Engineer: The target is the small ribosomal subunit protein bS6 from Planctomycetota, and the binder is an 82-residue minibinder.

Target sequence: MALNVYEGMFILDSGRYARDPEGVAAQVNKLVTDAGGEILVSRQWEERRLAYPIKGQRKGLYWLMYFRLDSLQLAELNRQFDLYDANIRNLFIKIDPRIVDELVKHAEAGPAAMADRQLPDLEEDEEGTEEDYEEDEE

Starting binder: MSEKAKEILDEMVEIMNKHVIYVDEKIKEKLYDFVDAAGPSQSMLDYFIQHALAIHTHPGAAKDAYRFTELAEELIEELKKQ

This is the structural model for those sequences.
Amino acid sequence: MALNVYEGMFILDSGRYARDPEGVAAQVNKLVTDAGGEILVSRQWEERRLAYPIKGQRKGLYWLMYFRLDSLQLAELNRQFDLYDANIRNLFIKIDPRIVDELVKHAEAGPAAMADRQLPDLEEDEEGTEEDYEEDEE
Amino acid sequence: MSEKAKEILDEMVEIMNKHVIYVDEKIKEKLYDFVDAAGPSQSMLDYFIQHALAIHTHPGAAKDAYRFTELAEELIEELKKQ
Repeated sequence: MALNVYEGMFILDSGRYARDPEGVAAQVNKLVTDAGGEILVSRQWEERRLAYPIKGQRKGLYWLMYFRLDSLQLAELNRQFDLYDANIRNLFIKIDPRIVDELVKHAEAGPAAMADRQLPDLEEDEEGTEEDYEEDEE
Repeated sequence: MSEKAKEILDEMVEIMNKHVIYVDEKIKEKLYDFVDAAGPSQSMLDYFIQHALAIHTHPGAAKDAYRFTELAEELIEELKKQ
């Protein structure tokens, strides 16, 4: 029995969300908390057109969640989401505790904050004090 | 999705696993399915960029974080060719 942090990425039925945003959000969260999970952050990411229609849907609502859960409950949680008709796709990935706070912080900030962010410039002179070093162009 | 897109995503998964974002073979198959369904979109790119930002906080991982970002951009462009 191990309490892990998971990242959950979802594609949800955008039409049902538009008609009942609070209900869809509540059900997504409830499936996780009913399994004994603790939600760290759960939010809409963005509505986008799908690459192809799935379950008759041409659009999907991307949803992002970070949560703690007993690893023994993950299979049942996947089954419950497979049964939830507003869930088009879901993906759960185990996250090491050392990076959880950073991921949660970014998820709370949202996609607009990510769209404006760039990685800090790669410091090419991390240890060098000279210009004559191998150039690495990518 | 195309074989080239799968190759790009495989390299991204290798970087993820190196930096404590755990994707085993079963999860990789679901990731393929998820990415294929989501297709090329800003939200898919933003999802991967937040991972690159988290990887960047890991000691000695700056080059891998940069590479992951490049791969994410290449993946999105490859998916647009559908």

What is the site like?

Analyst: It spans the target's strands and adjoining helices and loops, met mainly by the binder's second and third helices and the loop after its first. None of these binders has been made or tested; every structure and outcome is a prediction.

Engineer: Each step mutates the current lead, the best binder so far. Binder Ala38, in helix 2, rests against target Tyr62. What does Ala38Ser do to predicted affinity?

Analyst: It raises it, so this variant becomes the current lead. Serine keeps the contact and adds a hydrogen bond to target Tyr62. It probably helps by supplying a polar partner with little extra bulk.

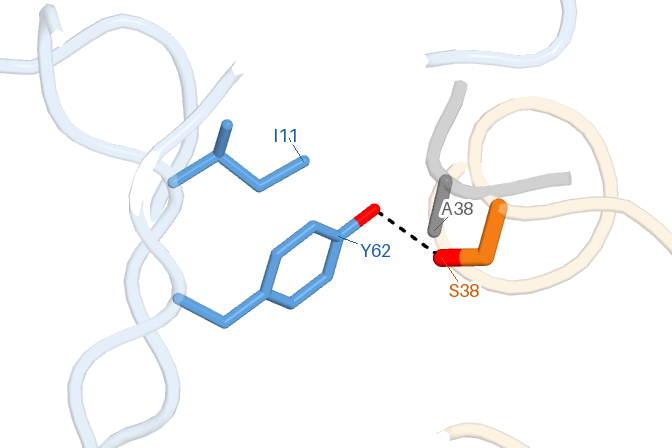
Ala38Ser is shown with target Ile11 and Tyr62, with the old side chain gray, the new one orange and target residues blue. Dashes in these pictures mark polar contacts in a single prediction; the description keeps to bonds found in a majority of the models.

Engineer: Binder Gln50, in helix 3, hydrogen-bonds to target Tyr66 and touches His106 and Met114. Tell me whether Gln50Met gains or loses affinity.

Analyst: It gains predicted affinity and is carried forward. Methionine gives up the hydrogen bond but lies against target Leu64, Leu103, His106, Ala107 and Met114. A flexible, nonpolar side chain seems to suit this largely hydrophobic pocket better than an amide.

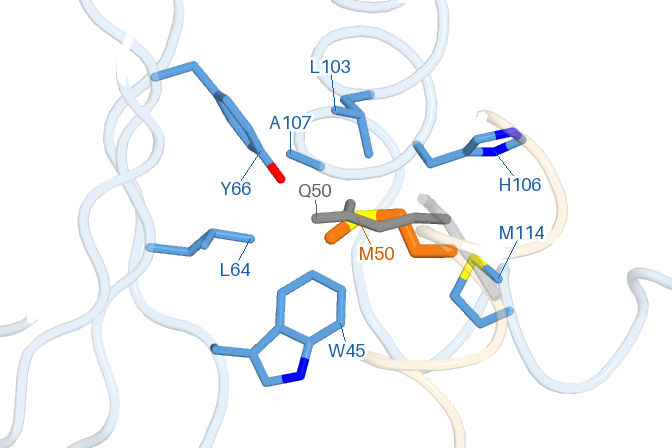
Gln50Met is shown with target Trp45, Leu64, Tyr66, Leu103, His106, Ala107 and Met114.

Engineer: Binder Lys30, in helix 2, leans on target Leu91, while binder Ala65, in helix 4, grazes target Leu119. Following Lys30Ala/Ala65Lys, how does binding compare with the current lead?

Analyst: It is predicted to be far worse, and both mutations are dropped. Ala30 hardly reaches target Leu91, Lys65 meets target Pro120, and binder Leu53 loses its contact with target Leu119. Lost packing at 30 or added bulk at 65 could be responsible; this step cannot separate them.

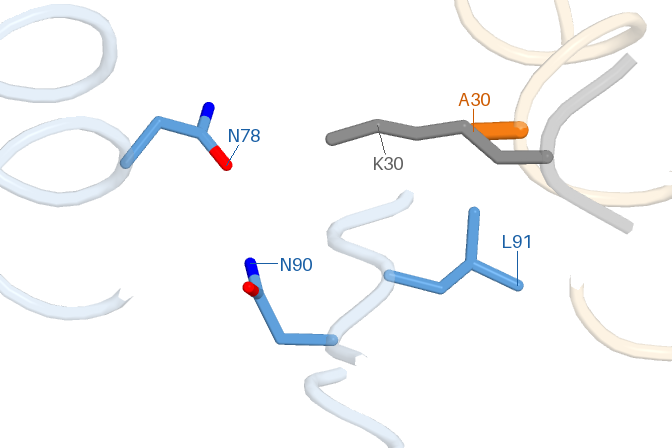
Lys30Ala is shown with target Asn78, Asn90 and Leu91.

Engineer: Binder Glu14, in helix 1, has no lasting target contact, and binder Ile49, in helix 3, sits against target Met114. With Glu14Lys/Ile49Lys, does the binder become less sticky?

Analyst: No, it is predicted to be stickier, and the pair joins the current lead. Lys14 makes no steady contact either, and Lys49 only brushes target Met114. The contacts do not explain the gain.

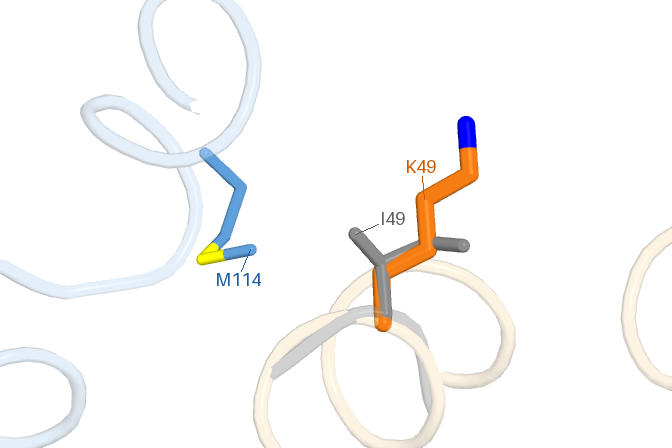
Ile49Lys is shown with target Met114.

Engineer: Binder Val20, in a loop, touches target Asp96 and Ile99 and shares a backbone hydrogen bond with that aspartate. Binder His58, in another loop, skims target Arg98. Does Val20Gly/His58Leu make the binder stickier?

Analyst: Yes, stickier in the prediction, and both are kept. Gly20 retains the backbone bond, which needs no side chain, while Leu58 settles against target Arg98 and Ile99. The new packing or a more adaptable loop may help, but neither mutation can take the credit alone.

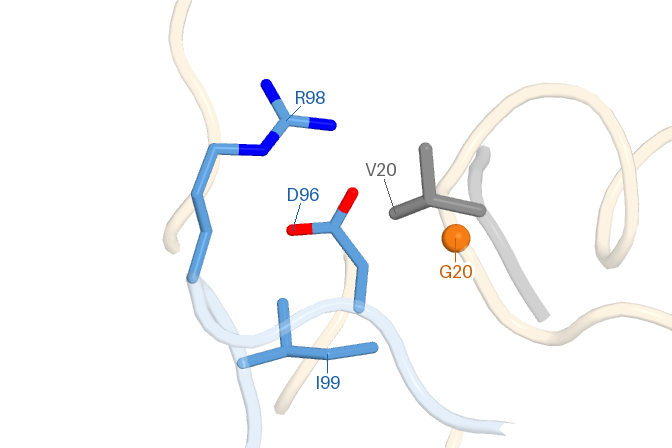
Val20Gly is shown with target Asp96, Arg98 and Ile99.

Engineer: Binder His56, in helix 3, lies against target Leu119 and Pro120. What does His56Tyr do to affinity?

Analyst: It leaves predicted affinity about the same, so histidine stays. Tyrosine touches the same residues, though binder Lys63 loses contact with target Leu122. Either ring seems able to cover this stretch of target loop.

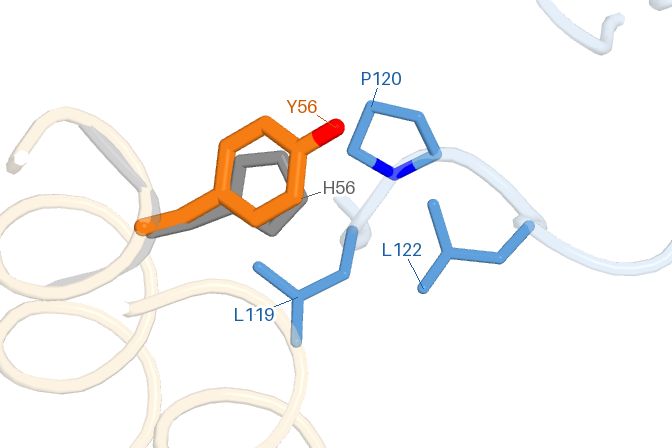
His56Tyr is shown with target Leu119, Pro120 and Leu122.

Engineer: Binder Lys14 has no steady partner on the target. Tell me whether reverting it, Lys14Glu, gains or loses affinity.

Analyst: Neither; computed affinity is essentially unchanged, and the current lead keeps lysine. Glutamate also finds no partner, so charge here seems unimportant. That suggests the earlier Glu14Lys/Ile49Lys gain comes from position 49.

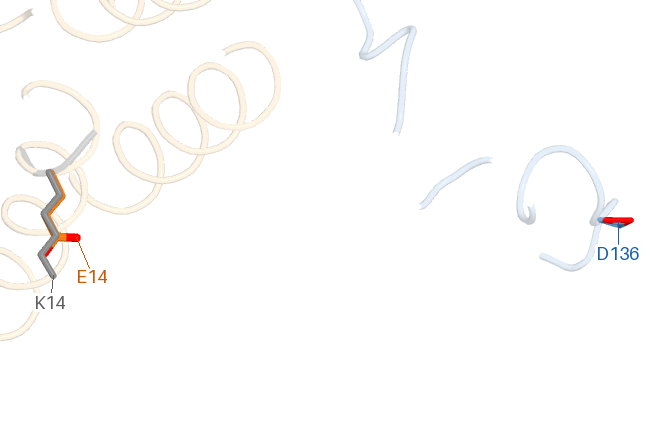
Lys14Glu is shown with target Asp136.

Engineer: Binder Asp33, in helix 2, has a backbone hydrogen bond with target Arg89. Following Asp33Lys, how does the binder compare with the current lead?

Analyst: It is predicted to bind comparably, and aspartate stays. The hydrogen bond survives, and its reliance on backbone may explain why a charge reversal is tolerated beside an arginine.

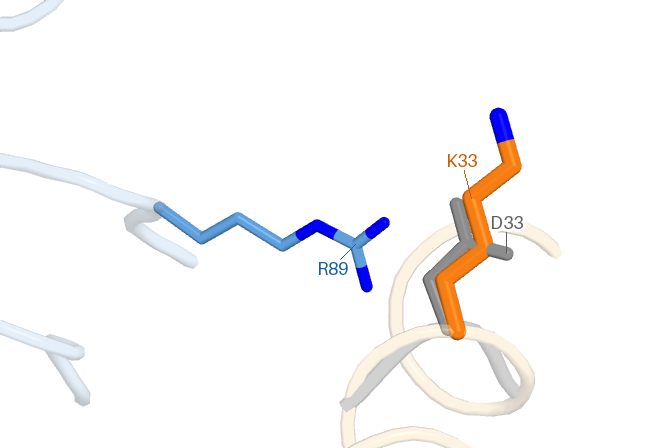
Asp33Lys is shown with target Arg89.

Engineer: Binder Asp36, also in helix 2, touches target Tyr52 and hydrogen-bonds to it. With Asp36Glu, does the binder become less sticky?

Analyst: No, it is modelled as about equally sticky, and the mutation is not kept. The longer glutamate still touches the tyrosine but loses the hydrogen bond, which suggests that bond contributes little.

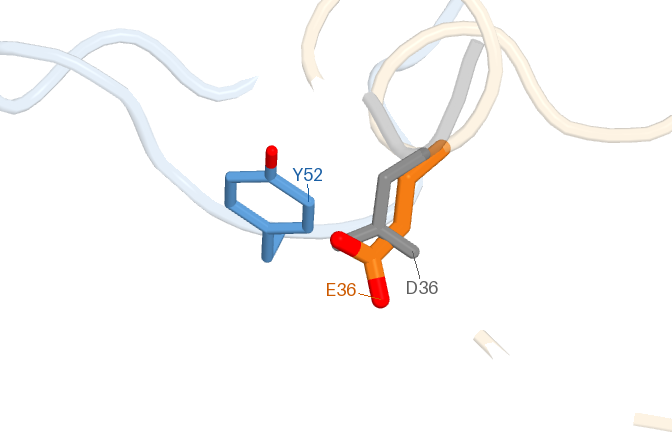
Asp36Glu is shown with target Tyr52.

Engineer: Binder Ser41, in a loop, touches target Arg48. Binder Ser43, in helix 3, contacts and hydrogen-bonds to target Glu46 and has a backbone bond with target Trp45. Does Ser41Tyr/Ser43Asn make the binder stickier?

Analyst: No, about equally sticky by prediction, so both serines stay. Tyr41 grazes target Arg49, and Asn43 trades the serine's bonds for contact with target Arg48. Elsewhere, binder Lys30 and Lys49 gain hydrogen bonds to the target's backbone, while binder Asp33, Ser38 and Lys63 lose contacts. The changes may roughly cancel.

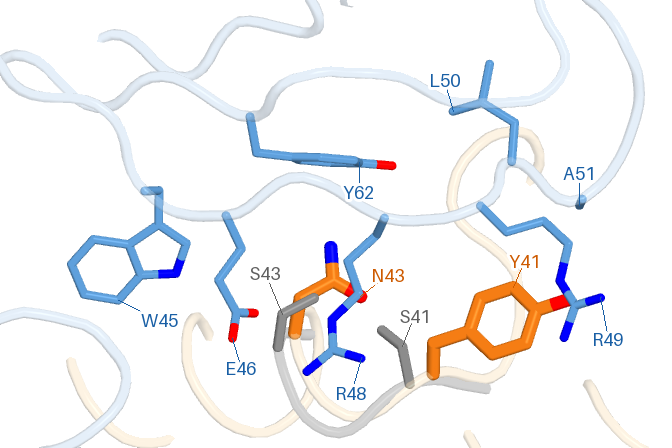
Ser41Tyr/Ser43Asn is shown with target Trp45, Glu46, Arg48, Arg49 and Tyr62.

Engineer: Binder Lys30 rests on target Leu91. What does Lys30His do to affinity?

Analyst: It leaves expected affinity about where it is, and lysine remains. Histidine rests on the same leucine, so enough length to reach it may matter more than a positive charge.

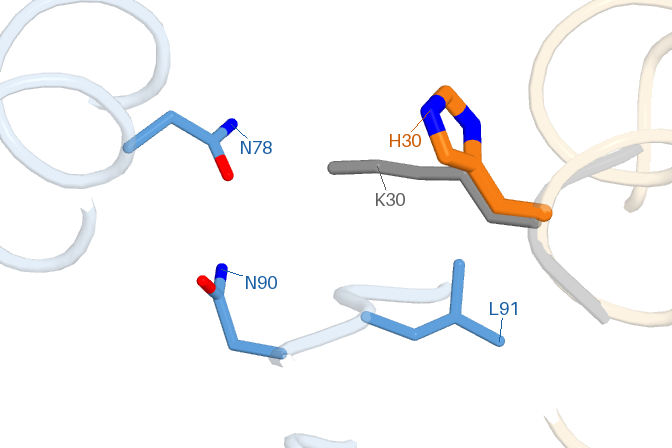
Lys30His is shown with target Asn78, Asn90 and Leu91.

Engineer: In the current lead, binder Ala65 sits against target Leu119. Tell me whether Ala65Leu gains or loses affinity.

Analyst: It loses predicted affinity and is dropped. Leucine only skims target Pro120. Binder Ala54, His56 and Lys63 lose contact with target Glu102, Leu119 and Leu122, respectively, although binder Lys49 gains bonds to the target's backbone. Bulk at 65 probably displaces the target's loop, which would also fit the Lys30Ala/Ala65Lys result.

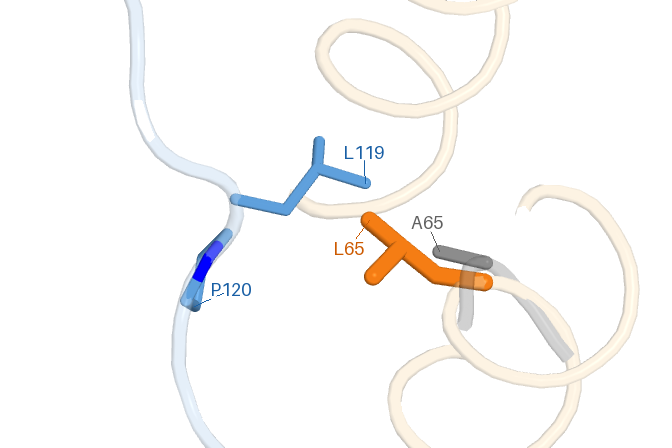
Ala65Leu is shown with target Leu119 and Pro120.

Engineer: Binder Asp36 hydrogen-bonds to target Tyr52, and binder Lys49 just brushes target Met114. Following Asp36Tyr/Lys49Leu, how does binding compare with the current lead?

Analyst: It is predicted to be comparable, and neither is adopted. Tyr36 touches target Tyr52 without the hydrogen bond. Leu49 meets target Leu119, while binder His56 loses that contact and binder Lys63 loses target Leu122. Packing seems to be redistributed, and lysine itself appears inessential at 49.

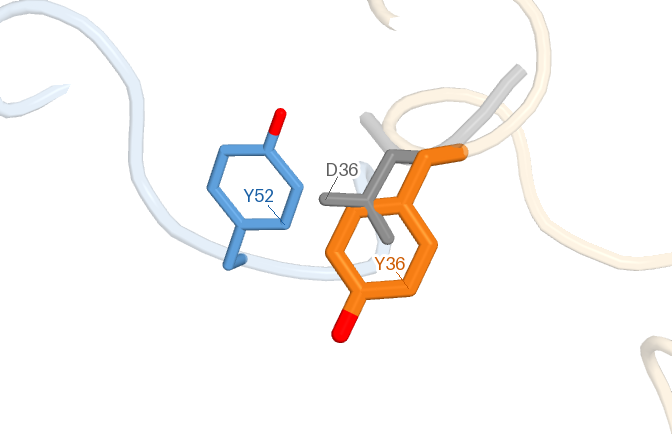
Asp36Tyr is shown with target Tyr52.

Engineer: Binder Ser43 has its hydrogen bonds with target Trp45 and Glu46. With Ser43Glu, does the binder become less sticky?

Analyst: No, about equally sticky in the prediction, and serine stays. Glutamate loses both bonds and puts its negative charge against target Glu46. That looks unfavorable, so the contacts do not account for the tolerance.

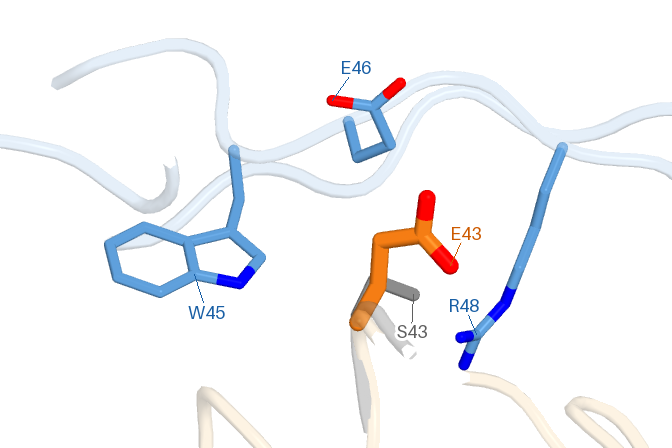
Ser43Glu is shown with target Trp45, Glu46 and Arg48.

Engineer: Binder Gly20 has its backbone bond with target Asp96, and binder Val23, in the same loop, lies against target Ile93. Does Gly20Arg/Val23Ala make the binder stickier?

Analyst: No, it is predicted to be less sticky, and the pair is dropped. Arg20 keeps the backbone bond and adds a salt bridge to target Asp96, but sits near the positive target Arg98. Ala23 loses steady contact, binder Tyr22 loses its hydrogen bond to target Asp96, and binder Tyr66 stops packing against target Pro120. Repulsion, lost packing or both may outweigh the salt bridge.

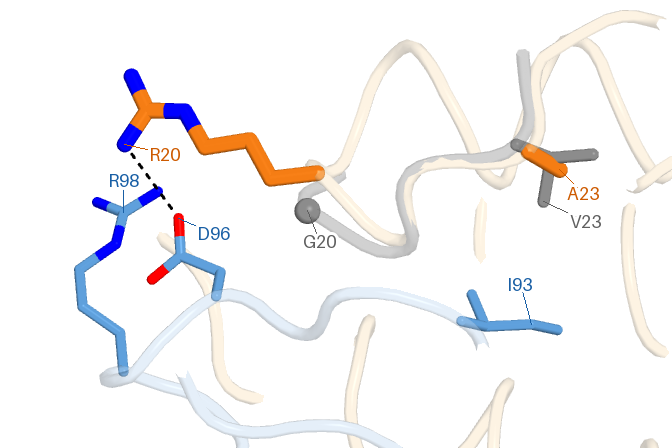
Gly20Arg/Val23Ala is shown with target Ile93, Asp96 and Arg98.

Engineer: Binder Glu11, in helix 1, makes no lasting contact with the target. What does Glu11Ser do to affinity?

Analyst: It leaves predicted affinity essentially alone, and glutamate stays. Serine makes no lasting contact either, as expected for a position outside the interface.

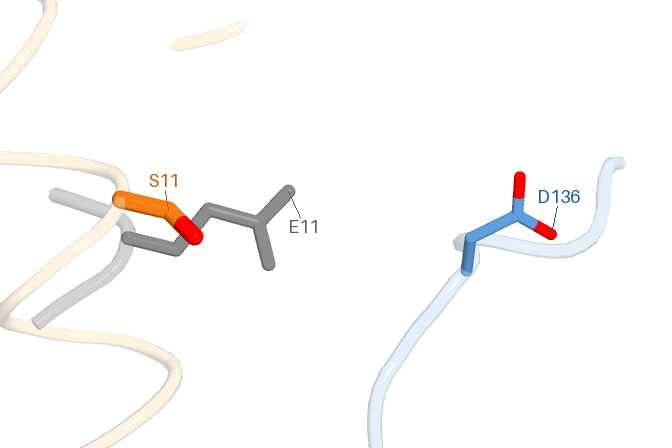
Glu11Ser is shown with target Asp136.

Engineer: Binder Ala54, in helix 3, nestles against Glu102 and Leu103 on a target helix. Tell me whether Ala54Leu gains or loses affinity.

Analyst: It loses a great deal of predicted affinity, so alanine stays. Leucine keeps those contacts and reaches target Ile99, but binder Ile21 loses its own contact with that residue. Binder Asp33 and Ser38 lose backbone hydrogen bonds with target Arg89 and Arg48, though binder Tyr22 gains contact with target Ile95. The larger side chain probably acts as a wedge, shifting the wider interface.

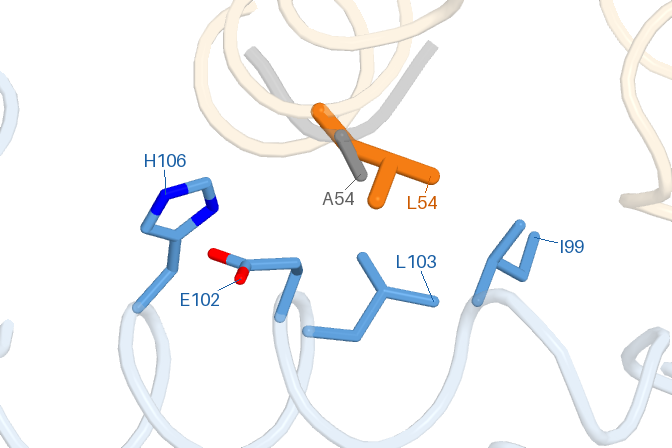
Ala54Leu is shown with target Ile99, Glu102, Leu103 and His106.

Engineer: Binder Tyr47, in helix 3, touches target Glu7 and Met9 and hydrogen-bonds to the glutamate. Binder Leu58 touches target Arg98 and Ile99. Following Tyr47Phe/Leu58Gln, how does the binder compare with the current lead?

Analyst: It is predicted to bind better and becomes the current lead. Phe47, lacking the hydroxyl, lies among target Met9, Trp45, Tyr62 and Leu64, while Gln58 keeps only target Ile99. Binder Asp33 swaps its backbone bond for a salt bridge with target Arg89, binder Lys30 bonds to the backbone of target Asn90, and binder Ser38 and Ser43 lose some contacts. A better seat for the ring in a hydrophobic patch is plausible, but neither mutation is isolated.

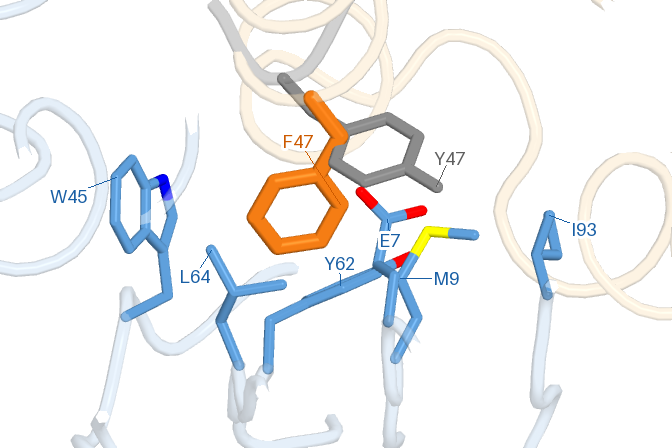
Tyr47Phe is shown with target Glu7, Met9, Trp45, Tyr62, Leu64 and Ile93.

Engineer: Binder Ala65 still rests on target Leu119. With Ala65Gly, does the binder become less sticky?

Analyst: No, it is modelled as about equally sticky, and alanine stays. Glycine scarcely reaches that leucine, so leaving room here seems more important than the contact itself.

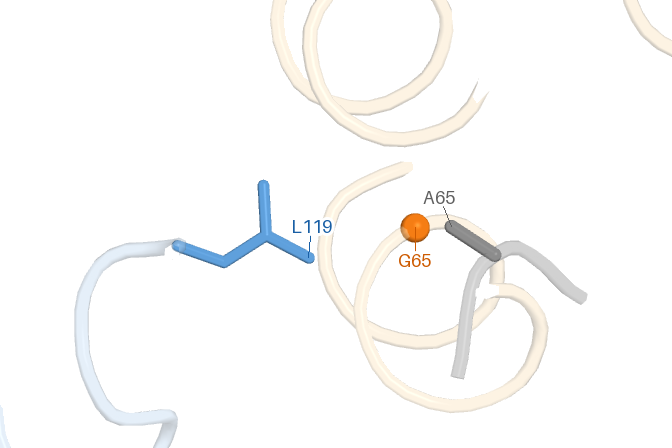
Ala65Gly is shown with target Leu119.

Engineer: Which design is best overall?

Analyst: The current lead, which differs from the start by Glu14Lys/Val20Gly/Ala38Ser/Tyr47Phe/Ile49Lys/Gln50Met/His58Gln. It is predicted to bind far better than the starting binder, and its interface is modelled with confidence.

Final binder: MSEKAKEILDEMVKIMNKHGIYVDEKIKEKLYDFVDASGPSQSMLDFFKMHALAIHTQPGAAKDAYRFTELAEELIEELKKQ

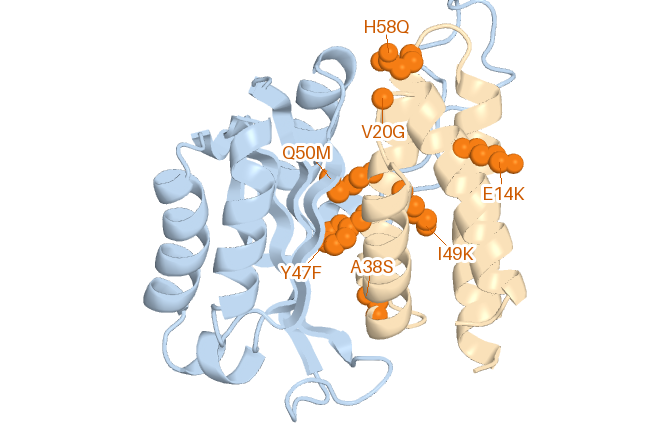
The whole final complex is shown with the target pale blue, the binder pale orange and side chains that differ from the start as orange spheres.

Engineer: So what does this target want from a binder?

Analyst: The predictions favor a hydrophobic center. Binder Met50 fills the pocket around target Leu64, Leu103 and Met114, while binder Phe47 covers the strands around target Met9. Methionine helps on its own; the support for Phe47 comes from a paired mutation. Binder Leu31 and Phe34 extend the packing over target Leu91, though no step varies them.

Around that center, the models favor a small hydrogen-bonding side chain at binder 38, facing target Tyr62. The binder's loop from 20 to 23 pairs its backbone with target Lys94 and Asp96 and lays nonpolar side chains on target Ile93, Ile95 and Ile99. Binder 49 appears to do better with lysine or leucine than isoleucine, for unclear reasons. Binder positions 11, 14, 33, 36, 41, 43 and 56 tolerate the substitutions tried.

Above all, predicted binding favors avoiding bulk where the fit looks close: alanine at binder 54, and alanine or glycine at 65. Trimming binder 23 or 30 to alanine, or placing arginine at 20, also warrants caution, although each appears only in a paired mutation.